# Substitutions in a minibinder against crayfish regucalcin

The target is regucalcin from Cherax quadricarinatus.

Target sequence: MPDGMTIDIDGNLWVACFFGRQVICVDPKEAKVIRKIAIPSKNVTSVCWGGKDYSTLYVTSGALMTTPEERAAYPSSGGTFAVTGLGTKGTPPVNYKVNLDKLK

Starting binder: ARLYLLDGDGGARPVEIPSEDDEAEFRVARLQEEAVQAFLAGARPEERARFFVRSRDRVLDRVSDPEDRAILARQFAVIYRRLLRYAASQ

Co-folded model of the target and the binder:
Amino acid sequence: MPDGMTIDIDGNLWVACFFGRQVICVDPKEAKVIRKIAIPSKNVTSVCWGGKDYSTLYVTSGALMTTPEERAAYPSSGGTFAVTGLGTKGTPPVNYKVNLDKLK
Amino acid sequence: ARLYLLDGDGGARPVEIPSEDDEAEFRVARLQEEAVQAFLAGARPEERARFFVRSRDRVLDRVSDPEDRAILARQFAVIYRRLLRYAASQ
């Protein structure tokens, strides 16, 4: 399930930055942003790992809260993006299966 | 890193990663980074809340439109809840 924050195999946090046109990677032990990936959409809404070996970061965005000028500057606003070549990856979403079993 | 825009039919086309050099000196993104960093720097739950709220308020003070402020405040609450969930899992 897509979420505004996900974790990679190195224990680093990847956070969708809603008004910030980016996804950031944060080292939670040092409390420090260590990477930034600019996204051509103002409202970056969710991130999740997928693709081969869970090495692709999928990023959703919204067009809400954008002005006509912002939409002209970022015509891909509202789009869904894939980021590859990050040198890290996520893990399969095992926790959702456990939660669904409890709901039944 | 490479960035692709998905078309919904299983296709993808490459797009350029935007230049961060085009940003104005003030950016909401930088303040959101500070709020996440401030939360993670707190040793106790009350410090994390205080640090995050202080950073959130600095961002909101720079946004004058009431509707934009309300939406942004909601987005900070979403980030805060996810950070709490992360902290609880440690």
């Amino acid at each position: 399930m897509p979420d505004g924050m996900t974790i990679d195999i190195d224990g680093n946090l990847w956070v969708a930055c809603f008004f910030g046109r980016q996804v950031i990677c944060v080292d939670p032990k040092e409390a420090k942003v260590i990477r930034k990936i600019a996204i051509p959409s103002k409202n970056v809404t969710s991130v999740c790992w997928g693709g081969k070996d869970y090495s692709t970061l999928y990023v959703t965005s919204g067009a809400l809260m954008t002005t006509p000028e912002e939409r002209a500057a970022y015509p891909s606003s509202g789009g869904t993006f894939a980021v590859t070549g990050l040198g890290t990856k996520g893990t399969p979403p095992v926790n959702y299966k456990v939660n669904l079993d409890k709901l039944k | 890193a490479r960035l692709y825009l998905l078309d919904g039919d299983g296709g993808a086309r490459p797009v350029e990663i935007p230049s961060e050099d085009d940003e104005a000196e003030f950016r909401v993104a930088r303040l959101q980074e500070e709020a996440v960093q401030a939360f993670l720097a707190g040793a106790r739950p009350e410090e994390r809340a205080r640090f995050f709220v202080r950073s959130r308020d600095r961002v909101l003070d720079r946004v004058s439109d009431p509707e934009d402020r309300a939406i942004l405040a909601r987005q900070f609450a979403v980030i805060y809840r996810r950070l709490l969930r992360y902290a609880a899992s440690q």

All structures here are computed, and whether a substitution strengthens, weakens or preserves binding is likewise a prediction, not a measurement.

## Mutant 1

It would seem from the prediction that E20->F + L83->Y leaves affinity much lower. The loop phenylalanine gains packing on target R21, Q22 and A38, but in helix 3 the tyrosine all but loses the leucine's contact with target M5. That spot may not accommodate a larger, more polar side chain.

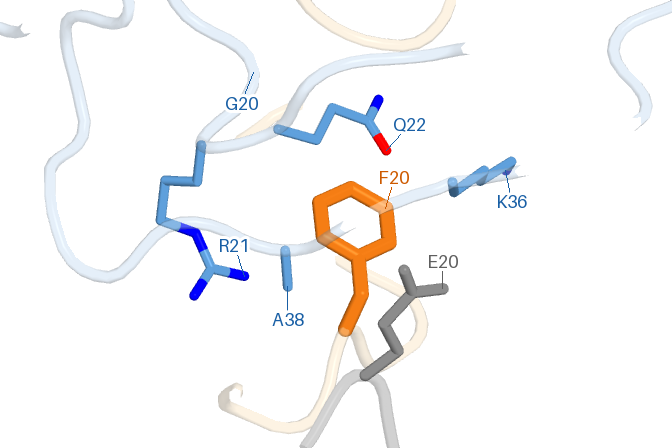
E20->F near target R21, Q22 and A38, with the old side chain gray, the new one orange and target residues blue. Only one of the repeated predictions is pictured each time, with dashes for its possible hydrogen bonds; the text follows the consensus of the predictions, so the two can differ.

## Mutant 2

The computed verdict on L5->I + E33->Y is sharply reduced binding. In helix 1, the tyrosine still lies against target I24, V33 and K36, but gives up the glutamate's hydrogen bond to Q22 and salt bridge to K36, a plausible cost. In strand 1, the isoleucine loses target G79.

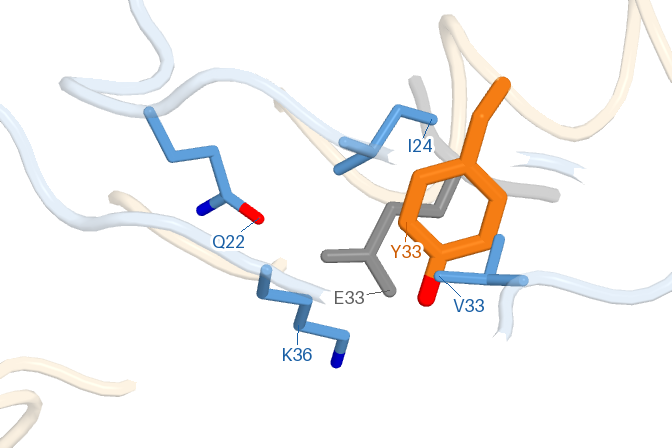
E33->Y with target Q22, I24, V33 and K36.

## Mutant 3

A1->Q + L3->K + E20->S is predicted to bind far more poorly than the running best. L3 rested on target P40 and F81, a hydrophobic surface ill suited to lysine. The pose shifts, and binder R2 pairs its backbone with target T80 instead of T84, suggesting that the strand has slipped register.

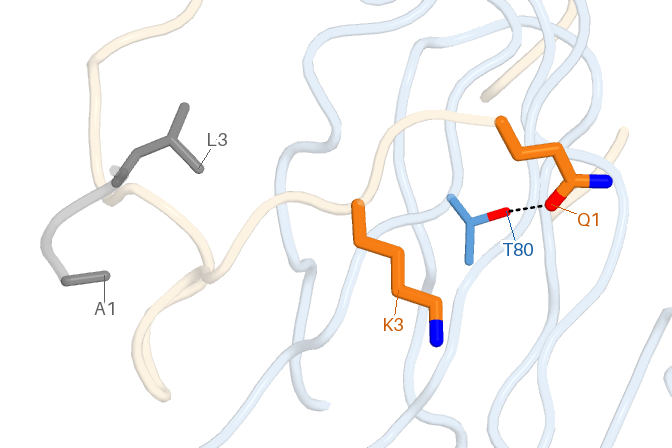
L3->K and A1->Q near target T80, with the old binder laid onto the new pose.

## Mutant 4

In the model, R2->K + L3->F + R85->Y seems to leave affinity about where it was. The lysine keeps the bond to target T84, which needs only backbone. The phenylalanine trades target P40 and F81 for I37 and V83, another hydrophobic patch, while Y85 finds no steady partner.

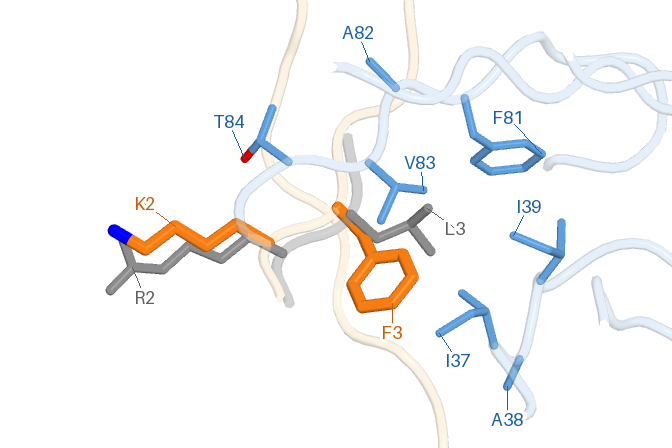
L3->F and R2->K beside target I37, F81, V83 and T84.

## Mutant 5

The predicted verdict on A1->V + L5->S is essentially unchanged binding. The serine surrenders most of the leucine's packing on target S76, G79 and F81. Perhaps new contacts compensate: V1 reaches target L86, and binder D7 hydrogen-bonds to the backbone of target T80.

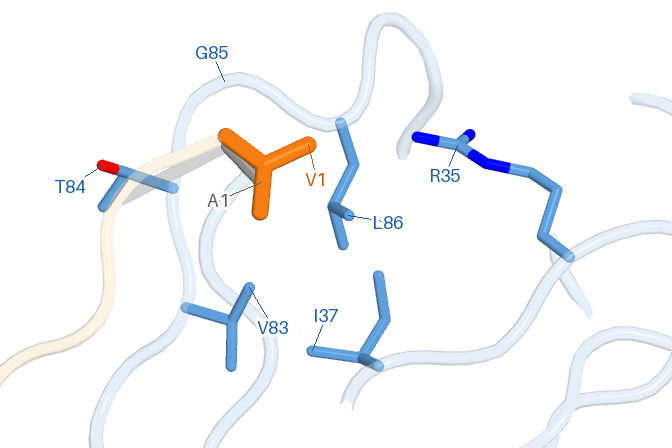
A1->V near target V83, T84, G85 and L86.

## Mutant 6

R30->Q + I71->M + Y86->G is expected to be a far poorer binder, and yields no reliable complex to inspect. Previously, I71 met target M65 and Y86 covered target M5, L13 and P28. Glycine removes that ring and favors helices poorly, making it a suspect, though the three substitutions cannot be separated.

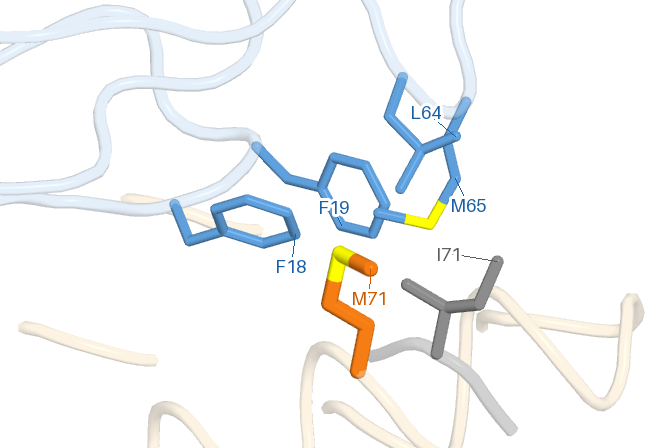
I71->M with target F18, F19, L64 and M65.

## Mutant 7

It would seem that P18->A + E33->F lowers computed affinity greatly. The alanine only grazes target A38, where the loop proline sat against A38, I39 and P40. The phenylalanine finds packing but, like tyrosine before it, forfeits the polar bonds to target Q22 and K36, hinting that the carboxylate matters.

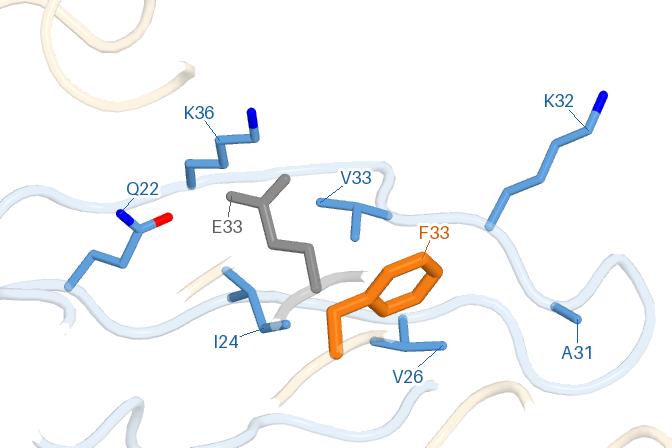
E33->F among target Q22, I24, V26, V33 and K36.

## Mutant 8

The modelled verdict on R85->N + Y86->H is reduced binding. R85 only brushed target D3, so the histidine is the likelier cause. Smaller and more polar than tyrosine, it keeps target L13 but lets go of M5 and P28.

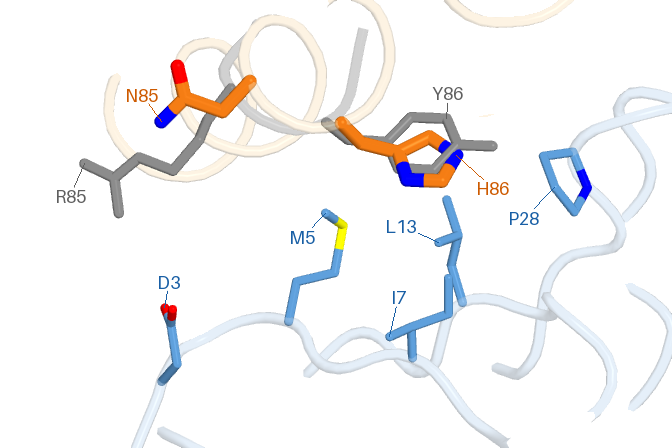
Y86->H and R85->N near target D3, M5, L13 and P28.

## Mutant 9

With I17->L + L40->W + R82->Q, the binder is predicted to fall far below the running best. The pose moves, L17 loosens from target A38, and Q82 has a hydrogen bond to target D3 where there was a salt bridge. W40 meets the same target L13, P28 and A31 as leucine did, but its bulk may force the shift.

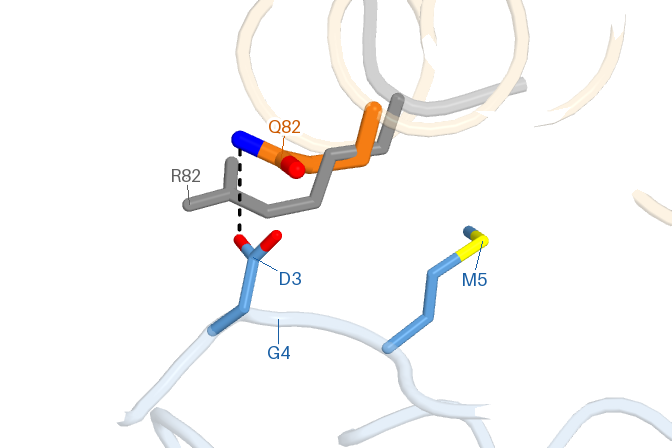
R82->Q with target D3, G4 and M5.

## Mutant 10

A1->P + Q32->R + Q37->A would seem to leave predicted affinity much lower. Position 1 stays peripheral, and R32 gains a hydrogen bond to the backbone of target F18. The obvious loss is Q37, which lay along target A31, K32 and V33 and bonded to the V33 backbone, beyond an alanine's reach.

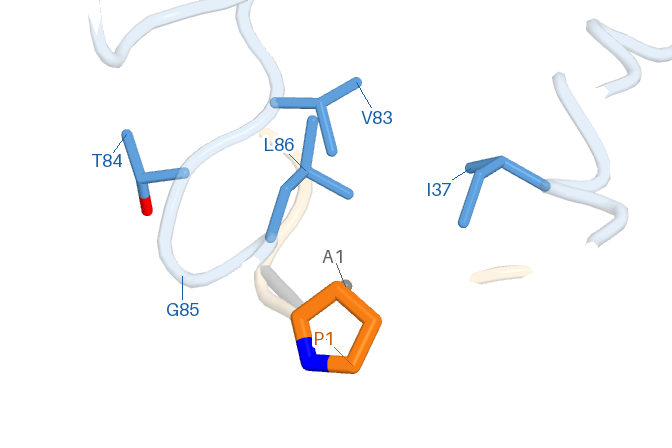
A1->P near target I37, V83, T84, G85 and L86.

## Mutant 11

The computed verdict on Q32->W + R85->A is improved binding, and this becomes the running best. Q32 only skimmed the target's loop from C17 to G20. Tryptophan offers both a broad ring and a donor, packing on C17 and F18 and hydrogen-bonding to the F18 backbone. It probably drives the gain, since A85 makes no lasting contact.

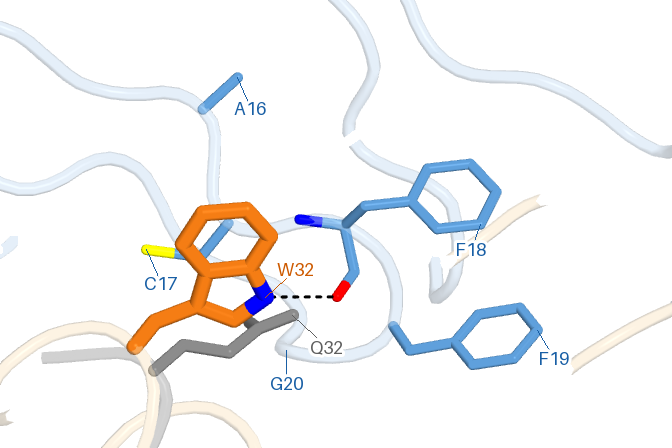
Q32->W against target C17, F18, F19 and G20.

## Mutant 12

L5->I + L40->I + V63->T is expected to bind more weakly than the running best. I5 keeps the leucine's partners, while I40 exchanges target L13 for V26, and the more polar T63 largely leaves target F19. Either altered hydrophobic contact could account for the drop.

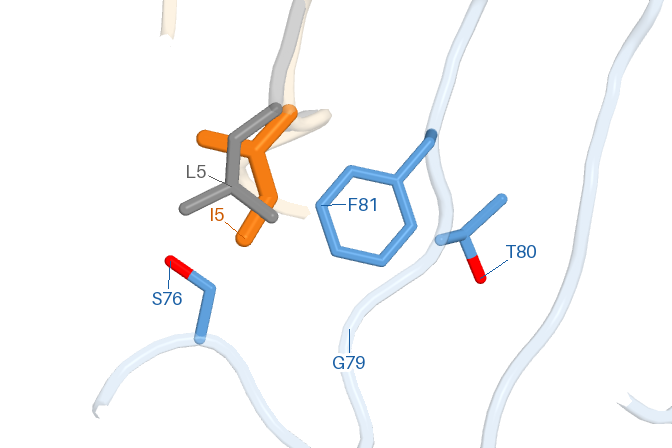
L5->I with target S76, G79, T80 and F81.

## Mutant 13

It would seem that A24->E + V53->A + D68->Q raises modelled affinity, so all three are carried forward. The contacts explain little: positions 24 and 53 stay off the interface, and Q68 touches target F19 and M65 as the aspartate did. A neutral amide may simply suit those nonpolar neighbors better.

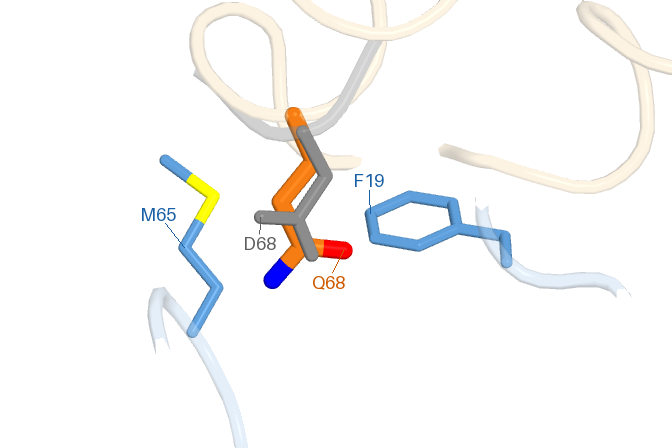
D68->Q beside target F19 and M65.

## Mutant 14

The predicted verdict on E20->Y + Q75->S + R82->L is little change in binding. The tyrosine packs on target R21, A38 and Y74 and bonds to the I39 backbone, and S75 still touches target F18. L82 retains packing but loses the salt bridge to target D3, so gains and losses may cancel.

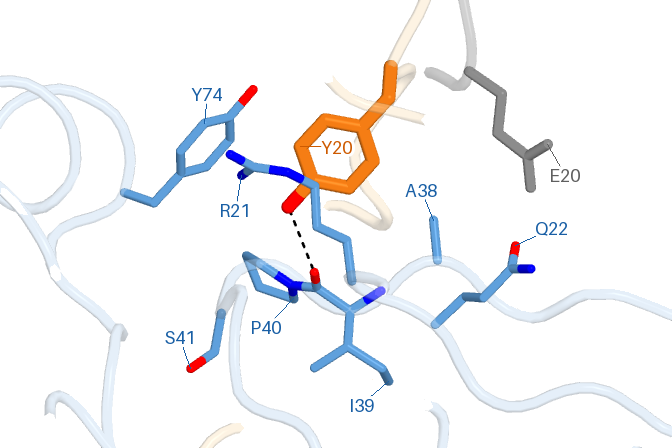
E20->Y among target R21, A38, I39 and Y74.

## Mutant 15

E25->A + R82->Q is predicted to be on par with the running best. The alanine drops contacts with target R21 and Y74 and settles on G20. Q82 replaces the salt bridge to target D3 with hydrogen bonds to the G4 and M5 backbone. That bridge looks dispensable, pointing to the other substitutions in mutant 9.

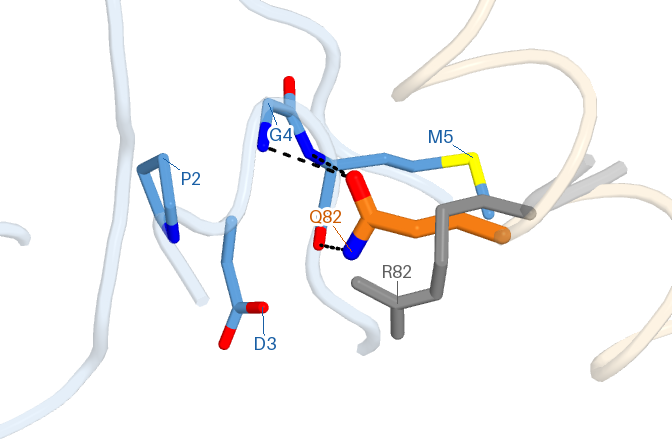
R82->Q near target P2, D3, G4 and M5.

## Mutant 16

Y4->F + F26->Y would seem to leave computed affinity higher, making this the running best. F4 preserves the backbone pairing with target A82 and the packing on T84, while Y26 keeps target R21 but loses A38. Nearby, binder E25 adds packing on target Y74 and binder A29 a backbone hydrogen bond to target Q22. The benefit may be indirect, and neither substitution is isolated.

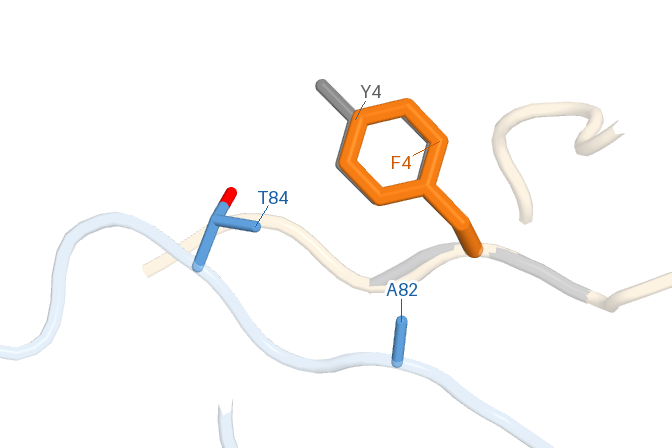
Y4->F with target A82 and T84.

## Mutant 17

The modelled verdict on Y26->F + A41->F is reduced binding. F26 regains target A38 and F41 packs on target A31, yet binder A29 loses its bond to target Q22 and binder E33 its packing on target K36. This fits a preference for tyrosine at 26, but the bulk at 41 could equally be responsible.

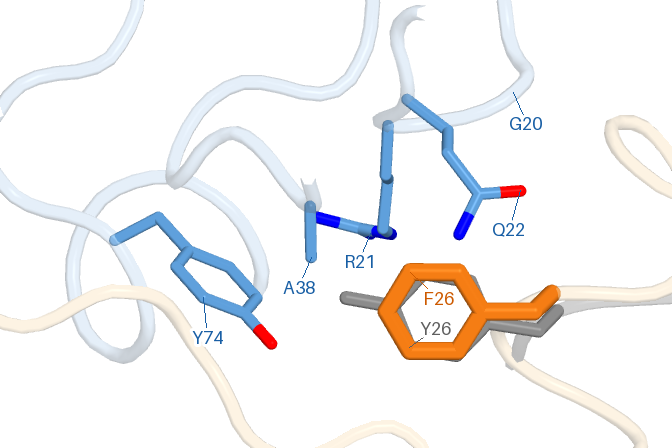
Y26->F near target G20, R21, Q22, A38 and Y74.

## Mutant 18

V28->E + R30->Q is expected to be a poorer binder than the running best. The glutamate loses target G20 and puts a charge against F19. The glutamine relieves a like-charge approach to target K36 but abandons the arginine's hydrogen bond to target Q22, so the relief apparently fails to cover the losses.

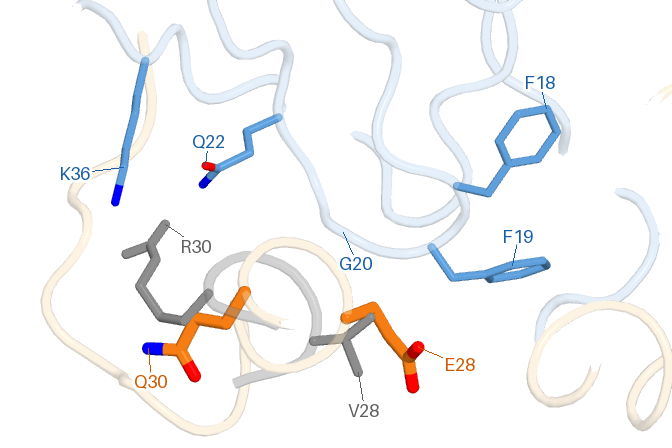
V28->E and R30->Q with target F18, F19, G20, Q22 and K36.

## What the target wants

The best design overall is mutant 16, predicted to bind far better than the start, with a confidently modelled interface. It carries Y4->F + A24->E + F26->Y + Q32->W + V53->A + D68->Q + R85->A.

Final binder: ARLFLLDGDGGARPVEIPSEDDEEEYRVARLWEEAVQAFLAGARPEERARFFARSRDRVLDRVSDPEQRAILARQFAVIYRRLLAYAASQ

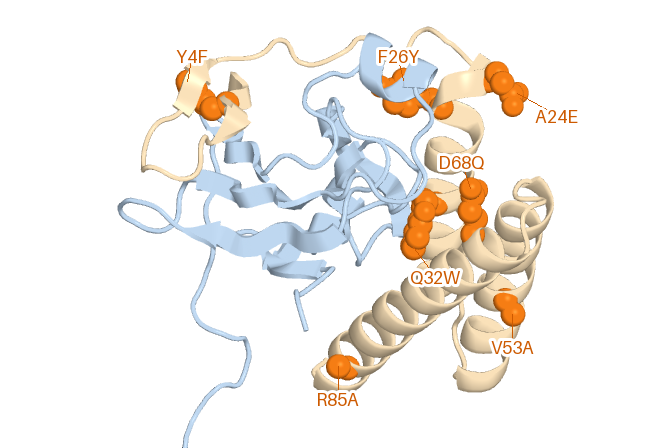
The final complex, with the target pale blue, the binder pale orange and the side chains that differ from the start as orange spheres.

The predictions favor a first strand whose residues 2, 4 and 6 pair with target T84, A82 and T80, with a hydrophobic side chain at 3 and the loop proline at 18. In helix 1 they favor tryptophan at 32 against the target's F18 loop, glutamate at 33 for target Q22 and K36, glutamine at 37 for the target V33 backbone, and leucine at 40. Small hydrophobics at 28 and 63, and perhaps a neutral residue at 68, suit target F19. Helix 3 does best with leucine at 83 and tyrosine at 86 over the patch around target M5, L13 and P28. Positions 82 and 85 appear more forgiving.

Because substitutions always came in groups, each preference is an inference. The predictions argue against charge at 3 or 28, aromatics at 33, large rings at 40 or 83, and shortening 37 or 86.